The target is a 5-carboxymethyl-2-hydroxymuconate isomerase from Rhodospirillales, possibly a single domain of it. The site is a mostly helical surface that mixes acidic, polar and hydrophobic side chains.

Target sequence: MPHCIVEYAAPLQNQINVSSLVDDLFSGMVDTGLFDPTTIKVRAVPSDHFKTGSDKQLYIHTTVKLLPGRSSQQKETLGQALMDIKAQALAGAAMLSVEVVDLSDAYFK

Starting antibody Fv: VH: QITLKESGPTLVKPTQTLTLTCTFSGFDKYIRLRRVSWIRQPPGKALEWLALISVRGGTSNNPSLKSRLTVTKDTSKNQVVLTMTNMDPVDTATYYCARFALFSDDHYWGQGTLVTVSS VL: DIQMTQSPSSLSTSVGDRVTITCRASQGIRGLLAWYQQKPGKAPKLLIYEATTLLSGVASRFSGSGSGTDFTFTISSLQPEDVATYFCQQLSYRSQTFGQGTKLEIK

Structure prediction before any mutation:
Amino acid sequence: MPHCIVEYAAPLQNQINVSSLVDDLFSGMVDTGLFDPTTIKVRAVPSDHFKTGSDKQLYIHTTVKLLPGRSSQQKETLGQALMDIKAQALAGAAMLSVEVVDLSDAYFK
Amino acid sequence: QITLKESGPTLVKPTQTLTLTCTFSGFDKYIRLRRVSWIRQPPGKALEWLALISVRGGTSNNPSLKSRLTVTKDTSKNQVVLTMTNMDPVDTATYYCARFALFSDDHYWGQGTLVTVSS
Amino acid sequence: DIQMTQSPSSLSTSVGDRVTITCRASQGIRGLLAWYQQKPGKAPKLLIYEATTLLSGVASRFSGSGSGTDFTFTISSLQPEDVATYFCQQLSYRSQTFGQGTKLEIK
Repeated sequence: MPHCIVEYAAPLQNQINVSSLVDDLFSGMVDTGLFDPTTIKVRAVPSDHFKTGSDKQLYIHTTVKLLPGRSSQQKETLGQALMDIKAQALAGAAMLSVEVVDLSDAYFK
Repeated sequence: QITLKESGPTLVKPTQTLTLTCTFSGFDKYIRLRRVSWIRQPPGKALEWLALISVRGGTSNNPSLKSRLTVTKDTSKNQVVLTMTNMDPVDTATYYCARFALFSDDHYWGQGTLVTVSS
Repeated sequence: DIQMTQSPSSLSTSVGDRVTITCRASQGIRGLLAWYQQKPGKAPKLLIYEATTLLSGVASRFSGSGSGTDFTFTISSLQPEDVATYFCQQLSYRSQTFGQGTKLEIK
């Protein structure tokens, strides 16, 4: 039941193919073996208004929300895999971050 | 059942370029999204990881062989291609393609193909 | 790159003995380690993934332990059919390197 949400500075879409990044993140989540692939959801959302502490630096942040029960090592490994995918796709075009968090008990599907 | 199969020449002369194709099939809706690895094993010696290719054709190559290796993926077919330049008799090995998961038993190996490099 | 150092390179021991094989990674791999058994002329057979998880159908005398950089593979009581070469493999996202292998023989 994982949700992978990519929030990116809107100008990045002129430098990278965001749809291809979404596909790569989906594939990376499949390759972990942590999830039933039919349950994986990945989406990308542009930020039209943003500011960072670094002058002229674009930013792309990814949050994975997953069912509780994975170990800290599993979550760290997933986060690093998504960071590696993003680093290859962005090739230095933006600052990157990934966070992996548990879904709340009030999750309905 | 997932199947991977290596195909290509079994005999190559020194300095020639080796081209091997990995064809994968089976009941897996996401089979084309999976990463594919190339591994070799000289007779009686250790397994050596060569390369890894992602769904979009991004690659990670063994640094000791980086300049000799090219891996490509045909996204319209279930195929991955390894090209290795300037073959030498020390490159004689069984070549495998494989798919691995990080946190599950979803690991599949091809049967391997022996490539002999000699005059 | 992540290097895997496996020891010993060969081992000769008796049926019923405890066998221990070690792998050390050059940097932390978060328990992403697999153990394989390989018999002559065959592709490697997965025994253990995620350092400690035994595959269904693999004999319970096989086990794996360790975390971080230091990992151990154990056969609690060696059987004749366990004569093979054993390999570890690290499975980081960017590379998938193998240990040098351990040839296991019976005296």

The site comprises two stretches of the target, S20 to T38 and Q73 to Q88. Antibody residues always carry VH or VL, unprefixed residues belong to the target, and numbering is sequential along each chain. All structures and outcomes here come from computation, not measurement. Each design mutates the incumbent, the best design so far, and its mutations carry forward only if it takes over.

Problem. VH Y30 rests against F26, P37 and T38, VH G58 grazes Q88, and VL Y93 contacts A81 and I85. What do VH Y30H, VH G58E and VL Y93N do?

Solution. They are expected to reduce affinity greatly. No reliable pose emerges, so contacts cannot explain the result, though losing two tyrosines plausibly costs packing.

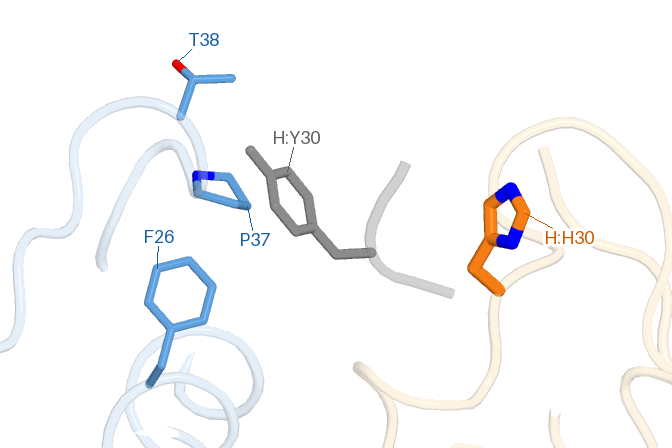
VH Y30H laid onto the earlier pose near F26, P37 and T38, with the old side chain gray, the new one orange and target residues blue. Each close-up shows one of several predicted models, with close polar atoms joined by dashes; the text follows the consensus of the predictions, so the two can differ.

Problem. VH V55 touches S27, VH F103 lies among T32, L34, Q74 and T77, and VL G31 brushes Q73. How do VH V55Y, VH F103M and VL G31I fare?

Solution. This design is expected to enhance affinity and becomes the incumbent. The tyrosine adds D23, the flexible methionine reaches L78, and the isoleucine settles against Q73. Broader packing probably helps, though no mutation can be credited alone.

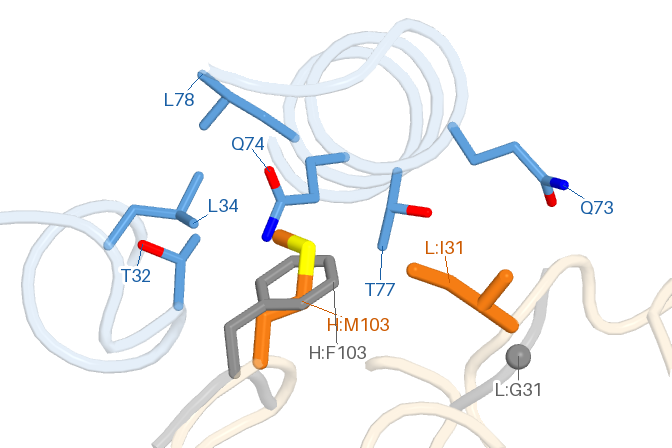
VH F103M and VL G31I near L34, Q73, T77 and L78.

Problem. VL R30 contacts T77 and forms a salt bridge with E76, while VH I31 and VL S92 have no lasting contacts. What follows from VH I31Y, VL R30V and VL S92R?

Solution. The trio is expected to reduce affinity. The new arginine pairs with D84, but the valine only skims T77 and the tyrosine finds no partner. The gains apparently fail to offset losses at E76 and elsewhere.

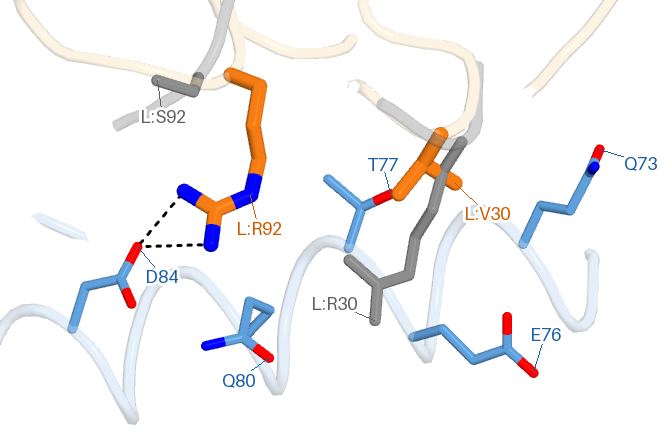
VL R30V and VL S92R near E76, T77 and D84.

Problem. VH R34 forms a salt bridge with D31. What does VH R34D do?

Solution. It is expected to reduce affinity sharply. Two negative charges now sit close together and probably repel, and neighboring VH L33 and VH R35 lose backbone hydrogen bonds to the target.

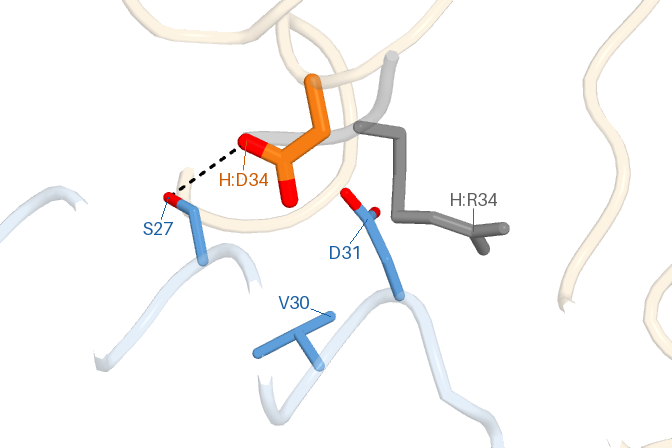
VH R34D beside S27, V30 and D31.

Problem. VL I31 leans on Q73. How does VL I31Q compare?

Solution. Glutamine is expected to enhance affinity, giving a new incumbent. It keeps the Q73 contact and hydrogen-bonds to T77, while VL R30 trades its E76 salt bridge for another hydrogen bond to T77. An amide seems to suit this polar patch better than a hydrocarbon.

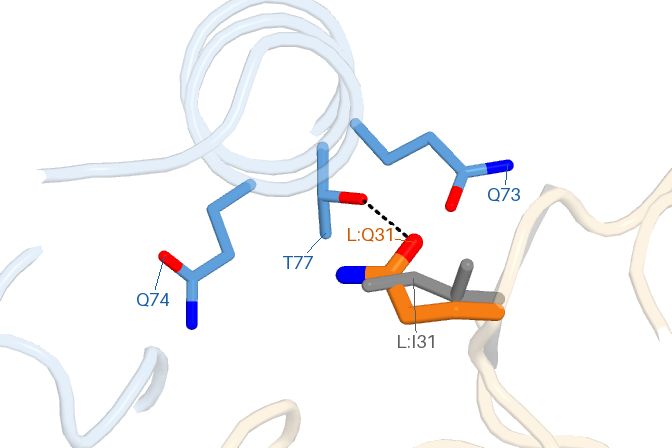
VL I31Q beside Q73, Q74 and T77.

Problem. VH Y30 covers F26, P37 and T38, while VL R30 and VL Q31 both touch Q73 and hydrogen-bond to T77. What about VH Y30S, VL R30F and VL Q31I?

Solution. Together they are expected to reduce affinity greatly. Serine reaches only P37. Phenylalanine and isoleucine still touch T77, but their side chains cannot hydrogen-bond, so both chains probably contribute to the loss.

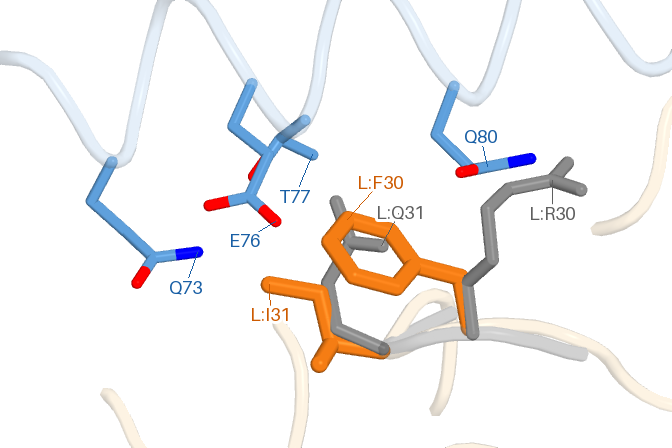
VL R30F and VL Q31I near E76, T77 and Q80, with the old binder laid onto the new pose.

Problem. VH L33 contacts F26 and S27, VH R56 bonds with S20 and D24, and VH M103 lies among T32, L34, Q74 and T77. How do VH L33H, VH R56K and VH M103N fare?

Solution. A large reduction in affinity is expected. Histidine keeps the leucine's partners, lysine leaves S20 and pairs with D23, and asparagine keeps its backbone bond to T32 but packs only against L34 and T77. A short polar side chain may fill this partly hydrophobic spot poorly.

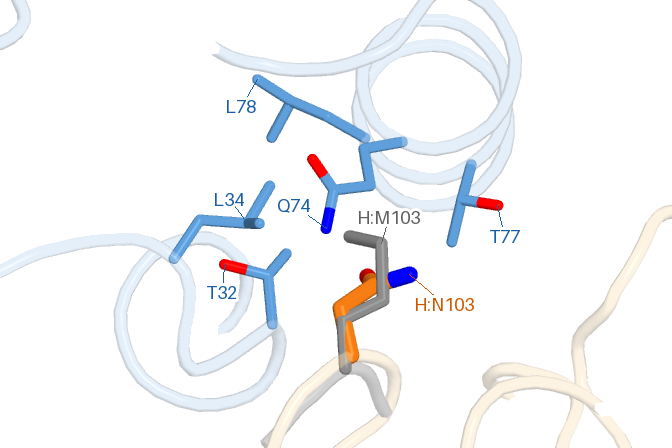
VH M103N among T32, L34, Q74 and T77.

Problem. VH Y30 meets F26, P37 and T38, VH R34 now rests on V30, and VH F100 has no stable contact. What do VH Y30E, VH R34H and VH F100Y bring?

Solution. They are expected to reduce affinity severely. Histidine touches F26, S27 and V30, but neither the glutamate nor the new tyrosine engages the target. Losing the ring at VH 30 and the charge at VH 34 may both matter.

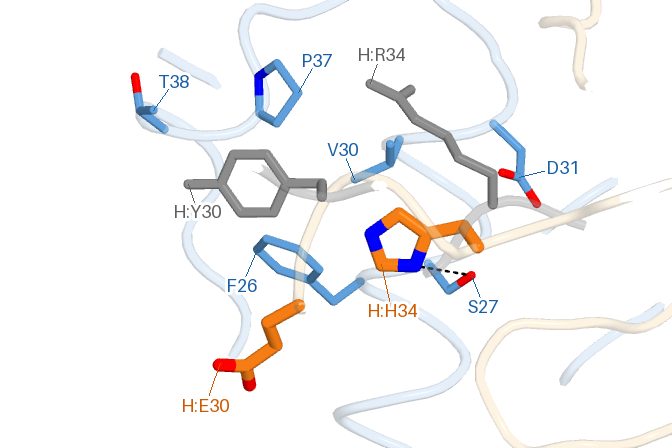
VH R34H and VH Y30E near F26, V30, P37 and T38.

Problem. VH Y30 sits on the F26 patch, VH A101 skims D31, T32 and G33, and VL Q31 bonds to T77. What happens with VH Y30E, VH A101L and VL Q31I?

Solution. Expected affinity is greatly reduced. Leucine presses against D31 and G33, but glutamate makes no lasting contact and isoleucine touches Q73 and Q74 without the T77 bond. Those losses probably outweigh the added packing.

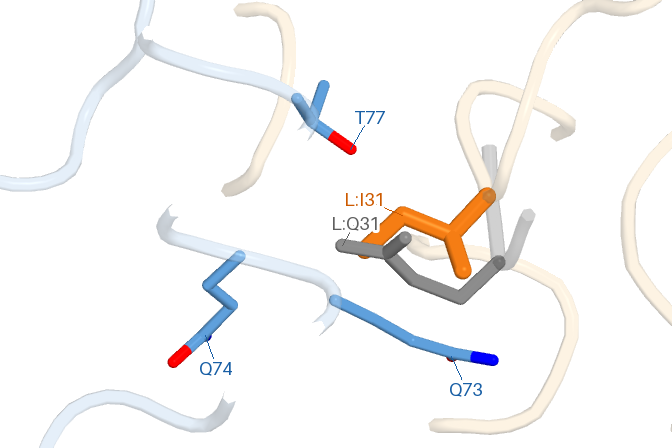
VL Q31I beside Q73, Q74 and T77.

Problem. VL R94 touches D84, with VH Y30 on the F26 patch and VL Q31 bonded to T77. How do VH Y30S, VL Q31I and VL R94P compare?

Solution. This design is expected to reduce affinity steeply. Serine retains only P37, isoleucine meets Q73 and T77 without hydrogen bonding, and proline leaves D84. Any of these losses could contribute.

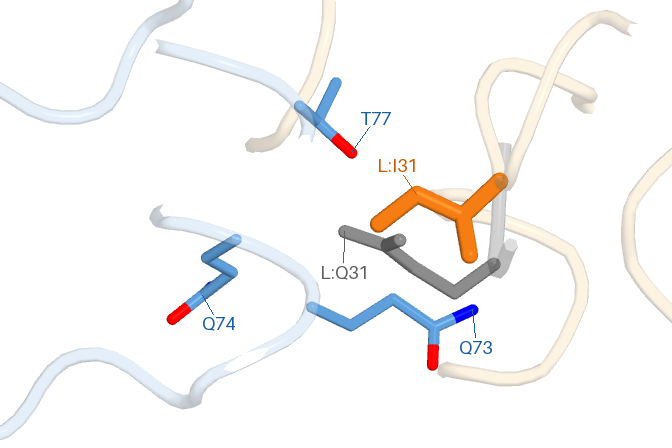
VL Q31I near Q73, Q74 and T77.

Problem. VH M103 contacts T32, L34, Q74 and T77, while VH Y30 covers the F26 patch and VL Q31 bonds to T77. What follows from VH Y30S, VH M103L and VL Q31I?

Solution. The combination is expected to reduce affinity greatly. Leucine misses Q74, serine holds only P37, and isoleucine only Q73. The last two mutations recur in other poor designs, so the leucine's own effect is unclear.

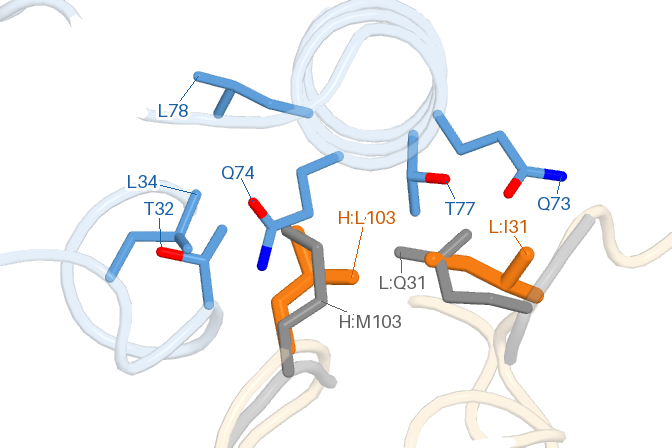
VH M103L and VL Q31I near L34, Q73, Q74 and T77.

Problem. VH S104 touches G33, and VL R30 and VL Q31 hydrogen-bond to T77. What do VH S104D, VL R30L and VL Q31L do?

Solution. A sharp reduction in affinity is expected. Aspartate stays against G33 and the leucines retain some packing, but both T77 bonds disappear. Hydrocarbon side chains again seem ill suited to this polar face.

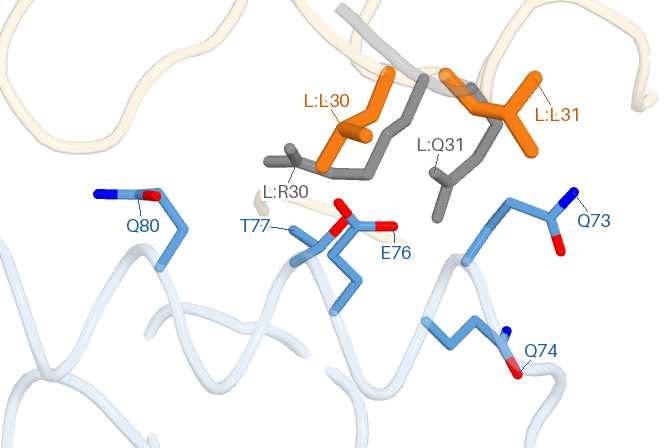
VL R30L and VL Q31L near Q73, E76 and T77.

Problem. VH L33 contacts F26 and S27, VH L102 rests on T32, and VL Y93 now spans G28, A81, D84 and I85. What about VH L33M, VH L102M and VL Y93W?

Solution. These mutations are expected to enhance affinity, and the design takes over as incumbent. Tryptophan keeps the tyrosine's partners and adds D31, while VL R94 regains a salt bridge with D84. Neither methionine gains a partner, which suggests, without proving, that the larger ring is responsible.

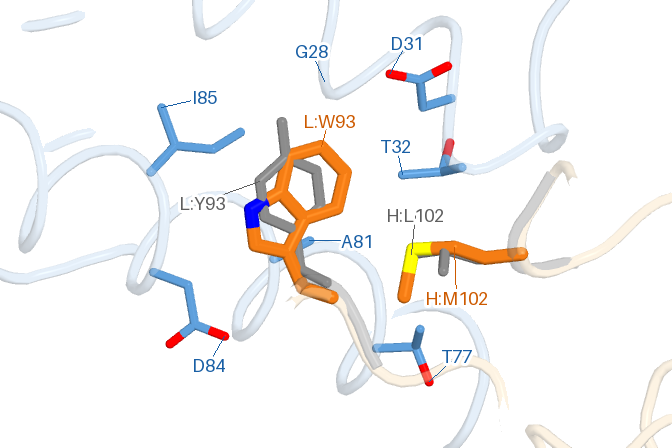
VL Y93W and VH L102M near G28, D31, T32 and I85.

Problem. VH R34 lies against V30. How does VH R34N fare?

Solution. It is expected to reduce affinity greatly. Asparagine scarcely reaches V30 and D31. Since even a neutral replacement does poorly, arginine's length or positive charge probably matters here.

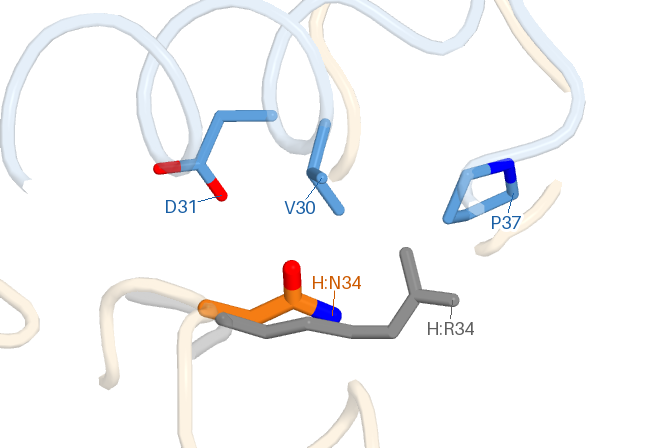
VH R34N beside V30, D31 and P37.

Problem. VL R30 lies along Q73 and E76 and hydrogen-bonds to T77. What does VL R30H do?

Solution. Histidine is expected to reduce affinity sharply. It hydrogen-bonds to Q80 and D84 instead, which apparently cannot replace a long, positive side chain beside acidic E76.

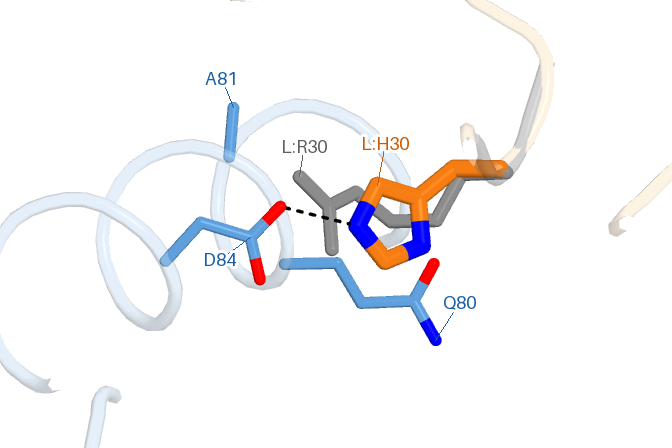
VL R30H near Q80, A81 and D84, with the old binder laid onto the new pose.

Problem. With VL R30 still against Q73, E76 and T77, how does VL R30S compare?

Solution. Expected affinity is again greatly reduced. Serine keeps a hydrogen bond to T77 and touches Q80 but misses Q73 and E76, and VL E50 loses its bond to Q74. The T77 bond alone seems insufficient.

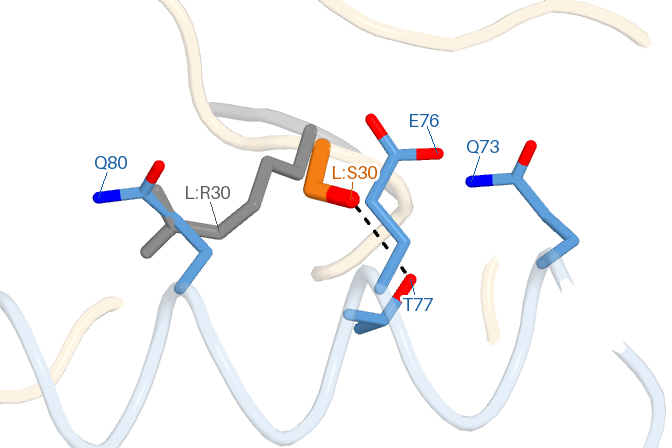
VL R30S near Q73, E76, T77 and Q80, with the old binder laid onto the new pose.

Problem. VH R56 bonds with S20 and D24, VH M103 lies among T32, L34, Q74 and T77, and VL R94 pairs with D84. What do VH R56L, VH M103F and VL R94G bring?

Solution. They are expected to reduce affinity severely. Phenylalanine keeps the methionine's partners, leucine touches S20, D23 and D24 without polar bonds, and glycine loses D84. Removing two salt bridges is the likeliest cause.

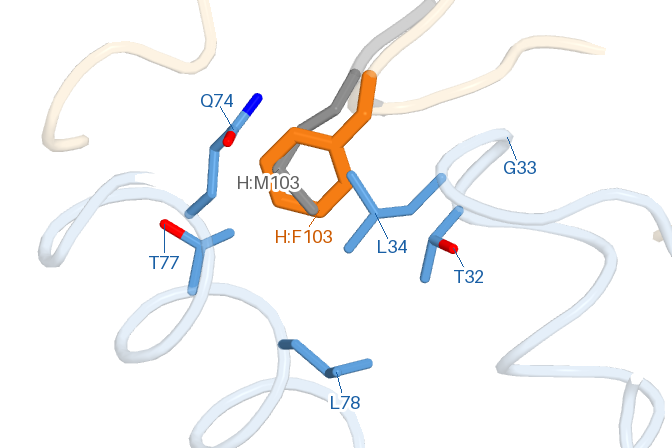
VH M103F among T32, L34, Q74 and T77.

Problem. VL W93 spans G28, D31, A81, D84 and I85. What follows from VL W93I?

Solution. This mutation is expected to reduce affinity. Isoleucine holds A81, D84 and I85 but loses G28 and D31, probably because it is too small to bridge the two helices.

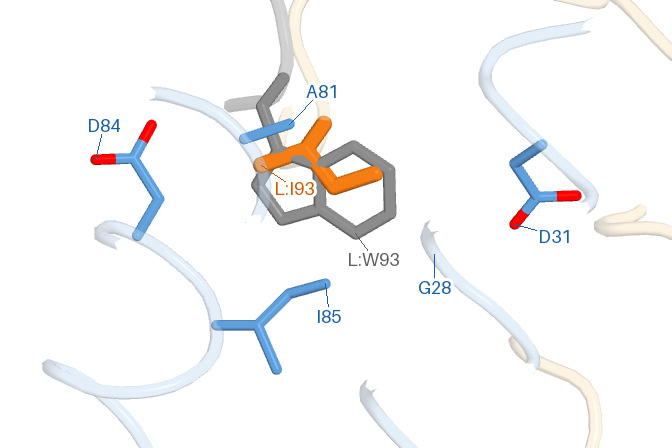
VL W93I near G28, D31, A81, D84 and I85.

The best design overall carries VH L33M, VH V55Y, VH L102M, VH F103M, VL G31Q (by way of isoleucine) and VL Y93W. Together these are expected to enhance affinity greatly over the start, and the interface is predicted with confidence.

Final design: VH: QITLKESGPTLVKPTQTLTLTCTFSGFDKYIRMRRVSWIRQPPGKALEWLALISYRGGTSNNPSLKSRLTVTKDTSKNQVVLTMTNMDPVDTATYYCARFAMMSDDHYWGQGTLVTVSS VL: DIQMTQSPSSLSTSVGDRVTITCRASQGIRQLLAWYQQKPGKAPKLLIYEATTLLSGVASRFSGSGSGTDFTFTISSLQPEDVATYFCQQLSWRSQTFGQGTKLEIK

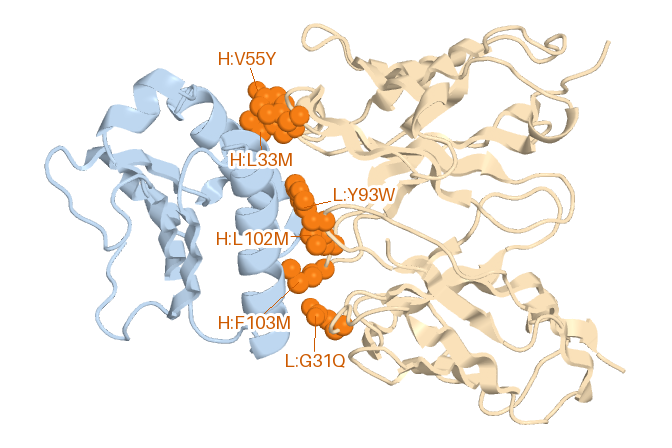
The final complex, with the target pale blue, the binder pale orange and side chains that differ from the start as orange spheres.

For this target, the predictions favor long, positive side chains around the acidic residues. Single mutations support arginine at VH 34, near V30 and D31, and at VL 30, along Q73, E76 and T77. The arginines at VH 35, VH 56 and VL 94 form salt bridges with D31, D24 and D84, though none is tested alone.

They also favor a hydrogen-bonding glutamine at VL 31 and a broad aromatic ring at VL 93, between the helices. Evidence from combined mutations points to tyrosine at VH 30, over F26, P37 and T38, and methionine at VH 103, beside L34, with the backbones of VH 102 and VH 103 bonding to D31 and T32. The changes to avoid are a negative charge beside D31, shorter replacements for the interface arginines, loss of the large rings, and purely hydrophobic side chains where T77 offers hydrogen bonds.